# Editing a nanobody against a MerR family regulator

The target was a MerR family DNA-binding transcriptional regulator from Nocardiopsaceae, possibly a single domain of it.

Target sequence: MSGADLDIHPDMYATTGEAARLLGVSPSTLRRWARQGHVRHLTDPNGWRLYRGGDIDELNAALNEGREAAR

Starting nanobody, numbered sequentially rather than by an antibody scheme: QVQLQESGGGLVQAGGSLRLSCAASERIRGLVSVGWFRQAPGREREFLAQILWRSGTAYYAESVKDRTTISRDNAKNTVYLEMNNLNADDTGIYFCAAGVVDPDDLDYMTRYWGQGTQVTVSS

Modelled complex:
Amino acid sequence: MSGADLDIHPDMYATTGEAARLLGVSPSTLRRWARQGHVRHLTDPNGWRLYRGGDIDELNAALNEGREAAR
Amino acid sequence: QVQLQESGGGLVQAGGSLRLSCAASERIRGLVSVGWFRQAPGREREFLAQILWRSGTAYYAESVKDRTTISRDNAKNTVYLEMNNLNADDTGIYFCAAGVVDPDDLDYMTRYWGQGTQVTVSS
Repeated sequence: MSGADLDIHPDMYATTGEAARLLGVSPSTLRRWARQGHVRHLTDPNGWRLYRGGDIDELNAALNEGREAAR
Repeated sequence: QVQLQESGGGLVQAGGSLRLSCAASERIRGLVSVGWFRQAPGREREFLAQILWRSGTAYYAESVKDRTTISRDNAKNTVYLEMNNLNADDTGIYFCAAGVVDPDDLDYMTRYWGQGTQVTVSS
């Protein structure tokens, strides 16, 4: 559990906008990833996508590894 | 390019169990998750299970969750699928797939598939 931790509890859920902000990506990028099956989400009764904090943390760690490897 | 190799398929008797392996030849940078899918003849590829690489969090398709376990061995770059109480409907080609952040464009992710391993359940 090293590296930059996001400010979200692993068992809490975020909307697309909040998850995208936490990841440092645009909401459109995150929606694309969800459509392509790259990140899990729930759909609430109003149709809003909800992302689990722990899954956001996992994706963030993978993104940071990619940024470091590009050096 | 990421290369995945499934193993452990073959003929299994109904009521039996399978244990499949998905091994990468080297550590995959930007790996997010590894999943298992299967495809029966004439049907679409079906999601079975997924494990997030760093946390070890596992997700399962509802249809198989009661008899399926996904796990990982980080030292061996290997993910395993165990499934018990097999029946004829479990016959098919089983694939693993890795979800990976594209190192050349961090706005994109790529899914890499293994070639698949046949599982045949006899009665």

All structures and outcomes here were predicted by computer, and none was tested experimentally.

## Tyr59Ala and Tyr108Ser

The binder's Tyr59, in CDR2, lay against target Arg40 and Asp55 and hydrogen-bonded to the aspartate. Its Tyr108, in CDR3, rested on target Arg32. Shrinking both was computed to be strongly unfavorable, so the starting design remained the current lead.

No reliable binding arrangement emerged. The loss of broad aromatic surfaces was a likely cause, though the two edits could not be separated.

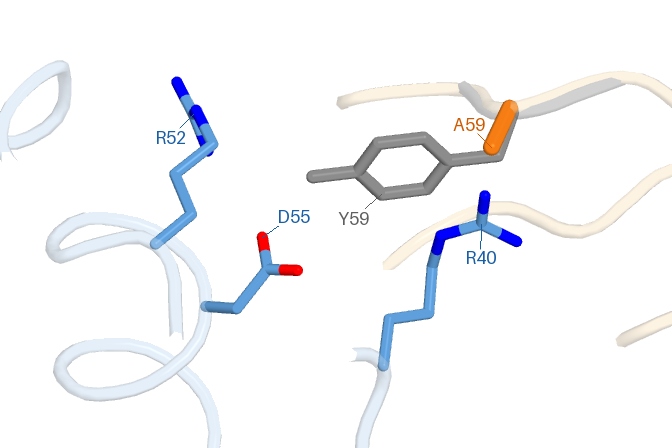
Tyr59Ala overlaid on the starting pose near target Arg40, Arg52 and Asp55, with the old side chain gray, the new one orange and target residues blue. These views use one predicted model apiece and draw its polar contacts as dashes; only those that persist from model to model count as bonds in the text.

## Arg29Phe and Arg111Ile

Binder Arg29, in CDR1, only grazed target Glu65 and Ala69. Arg111, in CDR3, hydrogen-bonded to the backbone of target Gln36 and Gly37 and leaned on His38. This mutant was computed to be highly unfavorable.

Its placement on the target was uncertain. An isoleucine side chain cannot donate hydrogen bonds, which may have mattered, but the phenylalanine could also have contributed.

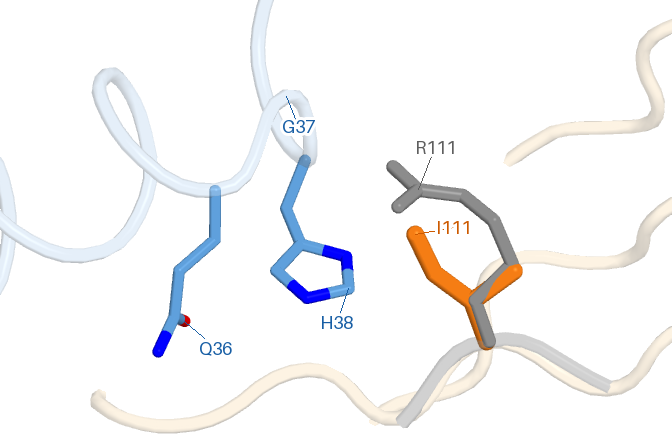
Arg111Ile overlaid on the starting pose, beside target Gln36, Gly37 and His38.

## Arg29Lys and Arg54Lys

Two binder arginines became lysines: the lightly engaged Arg29, and Arg54 in CDR2. The latter formed salt bridges with target Glu58 and Glu65, lay along Glu58, Ala61 and Ala62, and made a backbone hydrogen bond to Glu58. The computed effect was very unfavorable.

The complex could not be modelled with confidence. Lysine keeps the positive charge, so arginine's reach or shape probably mattered at one or both sites.

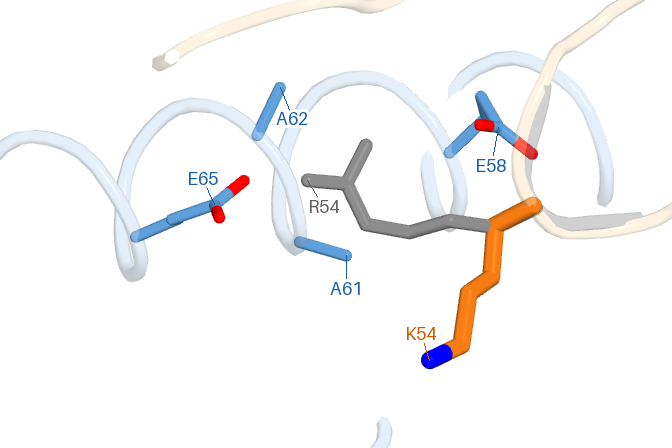
Arg54Lys overlaid on the starting pose, with target Glu58, Ala61, Ala62 and Glu65.

## Arg27Asp and Gly30Asp

Both of these CDR1 residues engaged target Glu65, Arg27 through a salt bridge and Gly30 through a backbone hydrogen bond. Two aspartates in their place were computed to be unfavorable by a wide margin.

No dependable pose resulted. The added negative charges plausibly repelled the glutamate that this loop had held.

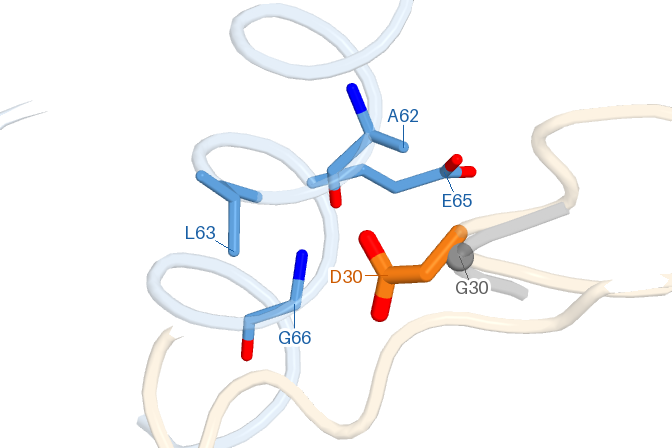
Gly30Asp overlaid on the starting pose, near target Ala62, Leu63, Glu65 and Gly66.

## Leu52Gly

In CDR2, Leu52 sat against target Asp55 and Glu58. Removing its side chain was computed to be favorable, and this mutant became the current lead.

Binder Gly52 hardly reached target Glu58, and binder Arg54 lost its packing and salt bridge with that glutamate. These losses did not explain the gain. Perhaps a greasy side chain had been poorly suited to two carboxylates, or glycine let the loop settle more easily.

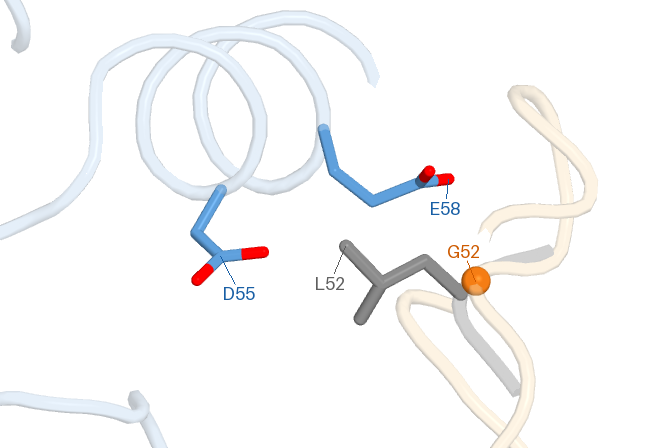
Leu52Gly beside target Asp55 and Glu58.

## Met109Leu

Met109, in CDR3, nestled among target Trp33, His38 and Leu59, with a backbone hydrogen bond to His38. Leucine here was computed to be strongly unfavorable relative to the current lead.

The binder found no convincing position. A shorter, branched side chain may have been unable, by itself, to fill the space that flexible methionine had occupied.

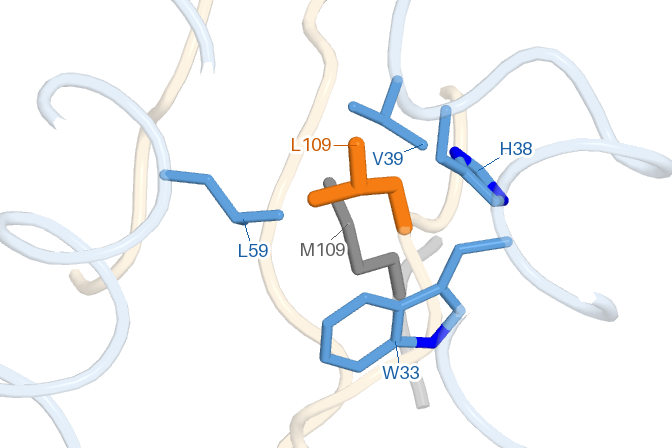
Met109Leu overlaid on the earlier pose, among target Trp33, His38, Val39 and Leu59.

## Tyr108Trp

This edit enlarged the binder ring that rested on target Arg32. It was computed to be markedly unfavorable.

Binder Trp108 still lay against the same arginine, so the contacts offered no explanation. The bulkier ring may have been harder to accommodate.

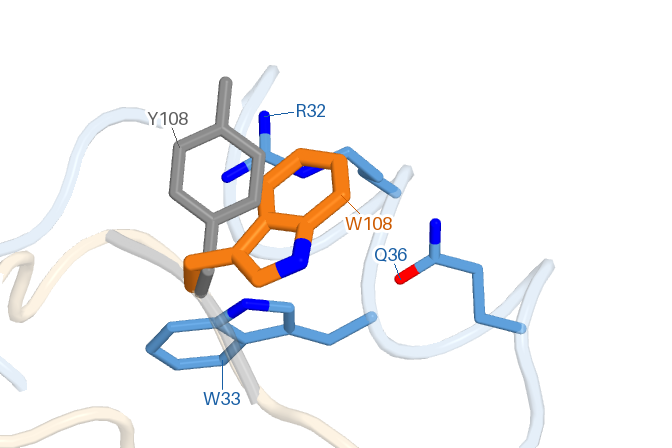
Tyr108Trp with target Arg32, Trp33 and Gln36.

## Tyr59Val

Valine replaced the binder tyrosine that touched target Arg40 and hydrogen-bonded to Asp55. The result was computed to be far less favorable than the current lead.

No trustworthy complex was predicted. This single edit suggested that the site needed tyrosine's long ring, its hydroxyl or both.

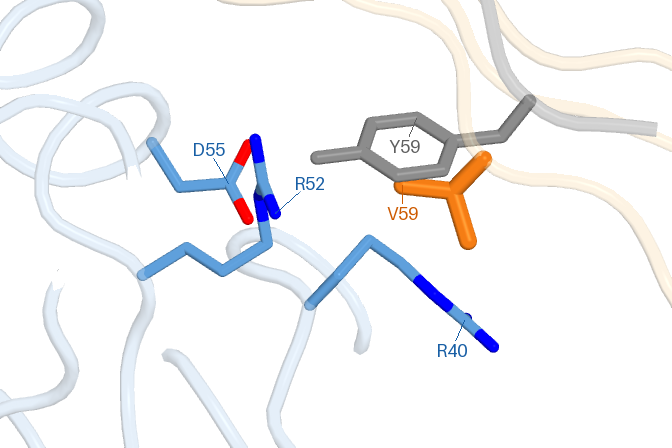
Tyr59Val near target Arg40, Arg52 and Asp55.

## Gly52Asp and Leu106Ile

Binder Gly52 just brushed target Glu58, while Leu106, in CDR3, covered Gly66 and Arg67 on a target helix. Together, the edits were computed to be very unfavorable.

The pose was left unresolved. Aspartate may have been repelled by target Glu58, and isoleucine, which branches nearer the backbone, may have fitted the helix less well.

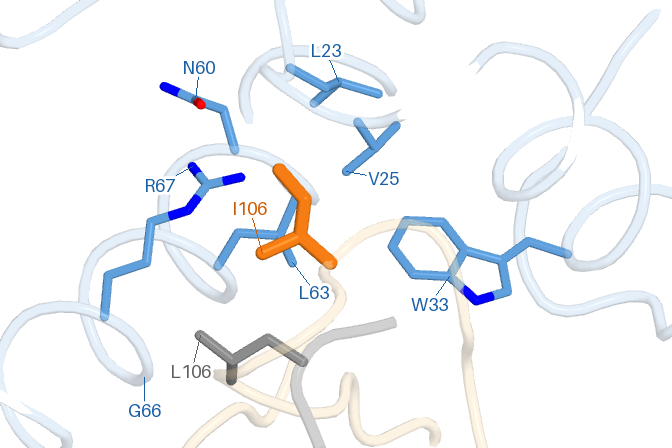
Leu106Ile overlaid on the earlier pose, with target residues including Leu63, Gly66 and Arg67.

## Arg54Glu

In the current lead, binder Arg54 retained its salt bridge to target Glu65, its contacts with Ala61 and Ala62, and its backbone hydrogen bond to Glu58. Reversing its charge was computed to be sharply unfavorable.

The binder adopted a different pose, with its Glu54 against target Asn46. Repulsion from the acidic helix was a reasonable explanation.

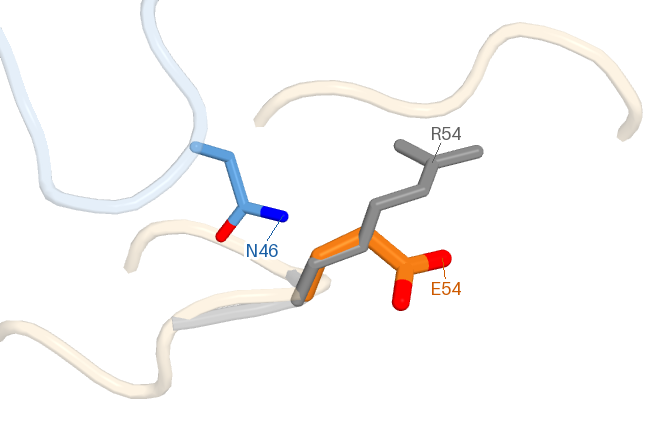
Arg54Glu near target Asn46, with the earlier binder superimposed on the mutant.

## Tyr59His and Asp107Met

Binder Tyr59, the partner of target Arg40 and Asp55, changed along with CDR3's Asp107, which made backbone hydrogen bonds to target Arg32 and Trp33. The pair was computed to be highly unfavorable.

New contacts could not be assigned reliably. Histidine may have fallen short of tyrosine's reach, while methionine removed a negative charge near target Arg32.

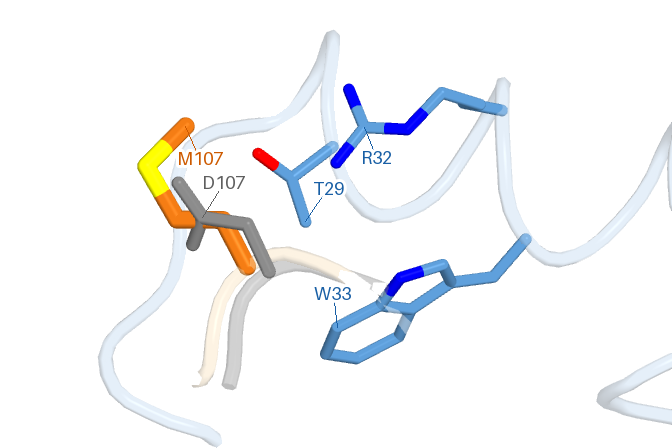
Asp107Met beside target Thr29, Arg32 and Trp33.

## Gly52Lys

A long, positive side chain replaced binder Gly52, which had only faint contact with target Glu58. This was computed to be strongly unfavorable.

Despite the apparent charge match, no clear pose emerged. Since glycine had also outperformed leucine, available space or backbone freedom seemed to matter more here than charge.

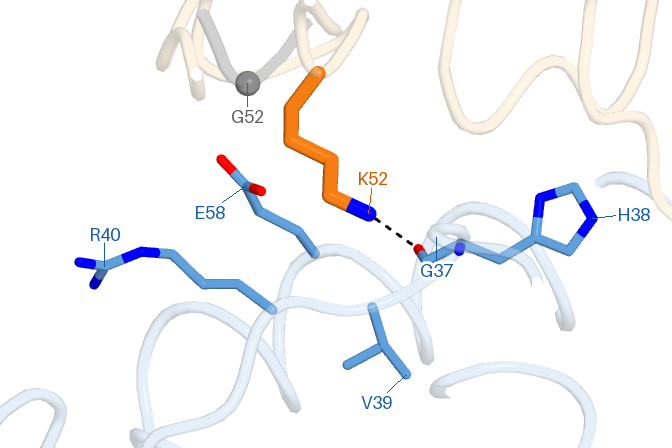
Gly52Lys with target Gly37, His38, Val39, Arg40 and Glu58.

## Asp107Tyr

Binder Asp107, with its backbone hydrogen bonds to target Arg32 and Trp33, was edited alone. Tyrosine was computed to be much less favorable.

The prediction gave no settled interface. A residue that bonds through its backbone can still depend on its side chain, and aspartate may have shaped the loop or complemented the nearby arginine.

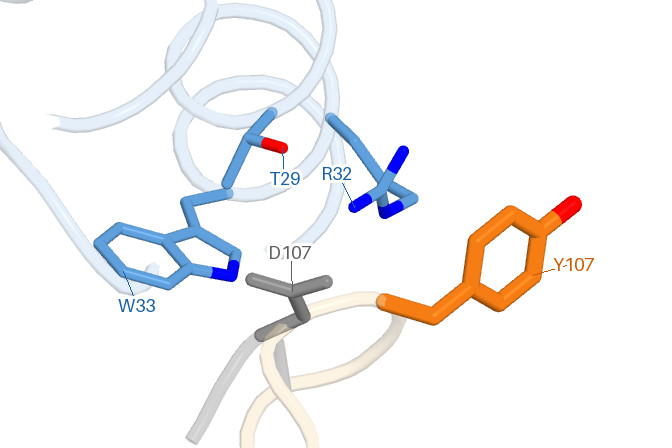
Asp107Tyr near target Thr29, Arg32 and Trp33.

## Val101Met and Asp107Thr

In CDR3, Val101 touched target Ala62 and Leu63, and Asp107 bonded to target Arg32 and Trp33. Changing both was computed to be heavily unfavorable.

Binder Met101 kept valine's contacts and added target Trp33, while binder Thr107 preserved both backbone bonds. The contacts therefore did not account for the result. Crowding or the lost charge might have been responsible.

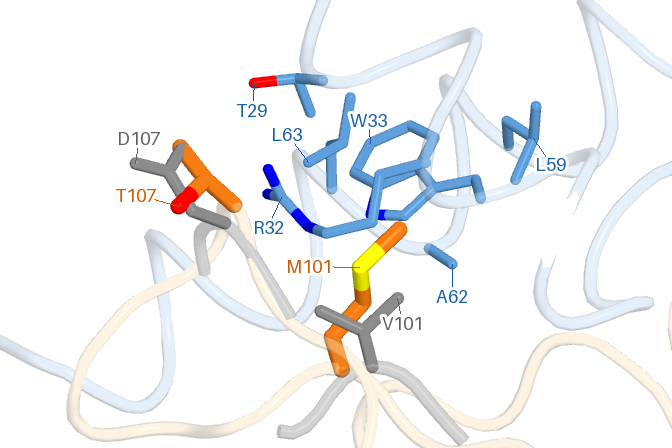
Val101Met and Asp107Thr with target residues including Arg32, Trp33, Ala62 and Leu63.

## Val101Tyr

An aromatic ring replaced the compact binder valine next to target Ala62 and Leu63. The computed outcome was very unfavorable.

The binder could not be placed with any certainty. Tyrosine was probably too large for a spot so close to the helix.

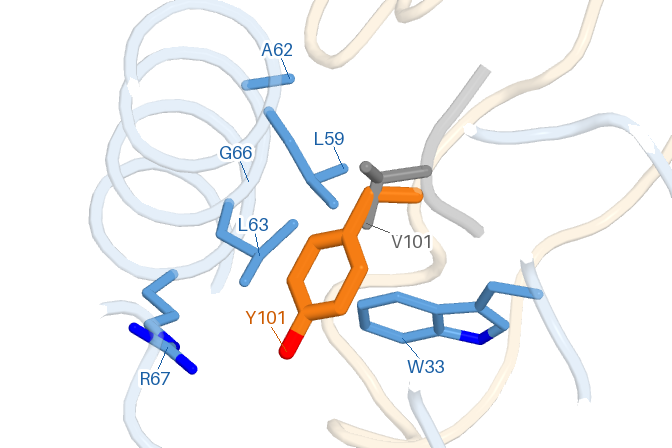
Val101Tyr among target residues including Trp33, Leu59, Ala62 and Leu63.

## Gly99Leu and Met109Leu

Gly99, in CDR3, had no consistent target contact, whereas binder Met109 touched target Trp33, His38 and Leu59. Leucine at both positions was computed to be favorable, and these edits joined Leu52Gly in the current lead.

Binder Leu99 reached target His38, and binder Leu109 kept methionine's three packing partners, though not its backbone bond. Elsewhere, binder Gln50 gained contact with target Arg40, and binder Arg111 stopped leaning on target His38.

Met109Leu alone had been strongly unfavorable in the same background, so adding Gly99Leu made the difference, perhaps by filling space around the histidine. Whether Gly99Leu would have helped alone was not tested.

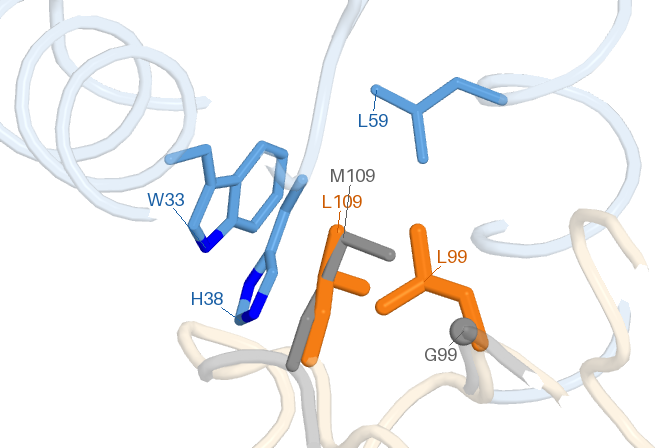
Gly99Leu and Met109Leu beside target Trp33, His38 and Leu59.

## Ser55Arg and Leu109Ser

Ser55, in CDR2, hydrogen-bonded to target Glu58 through both backbone and side chain. Binder Leu109 sat among target Trp33, His38 and Leu59. This mutant was computed to be unfavorable by a large margin.

Binder Arg55 gained a salt bridge to target Asp57 but lost the side-chain bond to Glu58. Binder Ser109 hydrogen-bonded to target Trp33 and His38 but no longer reached Leu59. Among other shifts, binder Val101 left target Ala62. The new polar contacts apparently could not make up for what was lost.

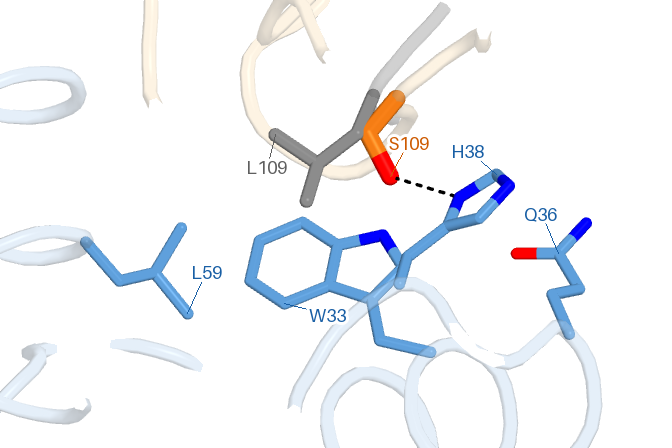
Leu109Ser with target Trp33, Gln36, His38 and Leu59.

## Arg29Leu and Pro103Leu

Binder Arg29 now rested against target Glu65, while Pro103, in CDR3, made no lasting target contact. The two leucines were computed to be favorable and were carried into the current lead.

Binder Leu29 kept the contact with target Glu65, and binder Leu103 reached target Gly66. Glycine leaves a helix surface open, and covering it may have helped. Removing proline could also have relaxed the loop, but neither edit was tested alone.

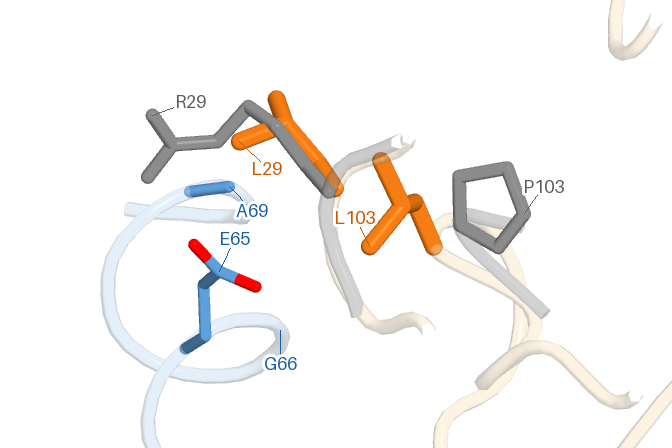
Arg29Leu and Pro103Leu near target Glu65, Gly66 and Ala69.

## Arg54Phe and Ser55Lys

Binder Arg54 lay over target Ala61 and Ala62 and paired with Glu65, and both it and binder Ser55 hydrogen-bonded to target Glu58. Replacing them was computed to be roughly neutral, so the current lead was kept.

Binder Phe54 covered target Ala61, Ala62 and Glu65, and binder Lys55 touched target Asp57 and Glu58. Both kept their backbone bonds to Glu58, and binder Gly56 and Thr57 added hydrogen bonds to it. These gains may have offset the lost salt bridge and serine hydroxyl.

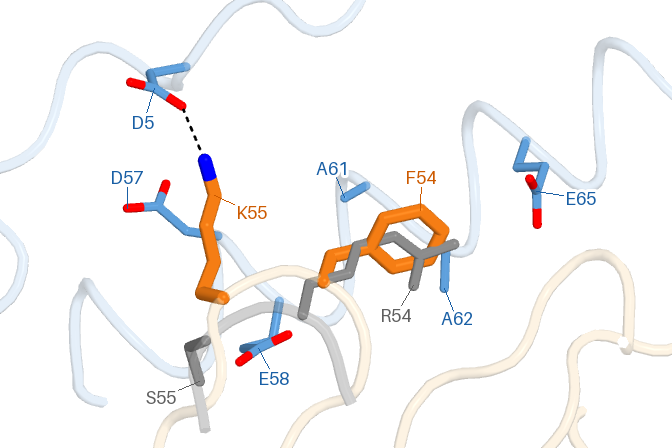
Arg54Phe and Ser55Lys with target residues including Asp57, Glu58, Ala61, Ala62 and Glu65.

## The final design

The best design carried Arg29Leu, Leu52Gly, Gly99Leu, Pro103Leu and Met109Leu. It was computed to be far more favorable than the start, with a confidently predicted interface.

Final sequence: QVQLQESGGGLVQAGGSLRLSCAASERILGLVSVGWFRQAPGREREFLAQIGWRSGTAYYAESVKDRTTISRDNAKNTVYLEMNNLNADDTGIYFCAALVVDLDDLDYLTRYWGQGTQVTVSS

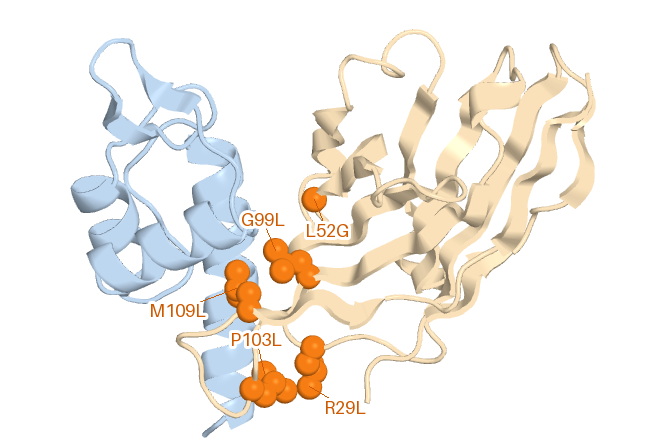
The whole final complex, with the target pale blue, the binder pale orange and side chains that differ from the start as orange spheres.

## What the predictions favor

Along the target helix from Asp55 to Arg67, the predictions favor hydrogen bonds to the acidic residues and aliphatic cover over the rest. The backbone of binder residues 53 to 55 held target Glu58, while binder Arg27, Gly30 and Arg54 engaged target Glu65. Binder Val32, Val101, Leu103 and Leu106 covered the stretch from target Leu59 to Arg67. Binder position 52 did best as glycine, and position 54 tolerated phenylalanine when paired with Lys55.

At the target patch formed by Trp33, His38 and Leu59, they favor hydrophobic packing, best supplied by binder Leu99 and Leu109 together. They also favor keeping binder Tyr59 against target Arg40 and Asp55, and binder Asp107 and Tyr108 beside target Arg32.

On the binder, the predictions argue against acidic side chains facing target Glu58 or Glu65, added bulk at positions 52, 101, 107 or 108, a smaller residue at 59, and leucine at 109 without its partner at 99.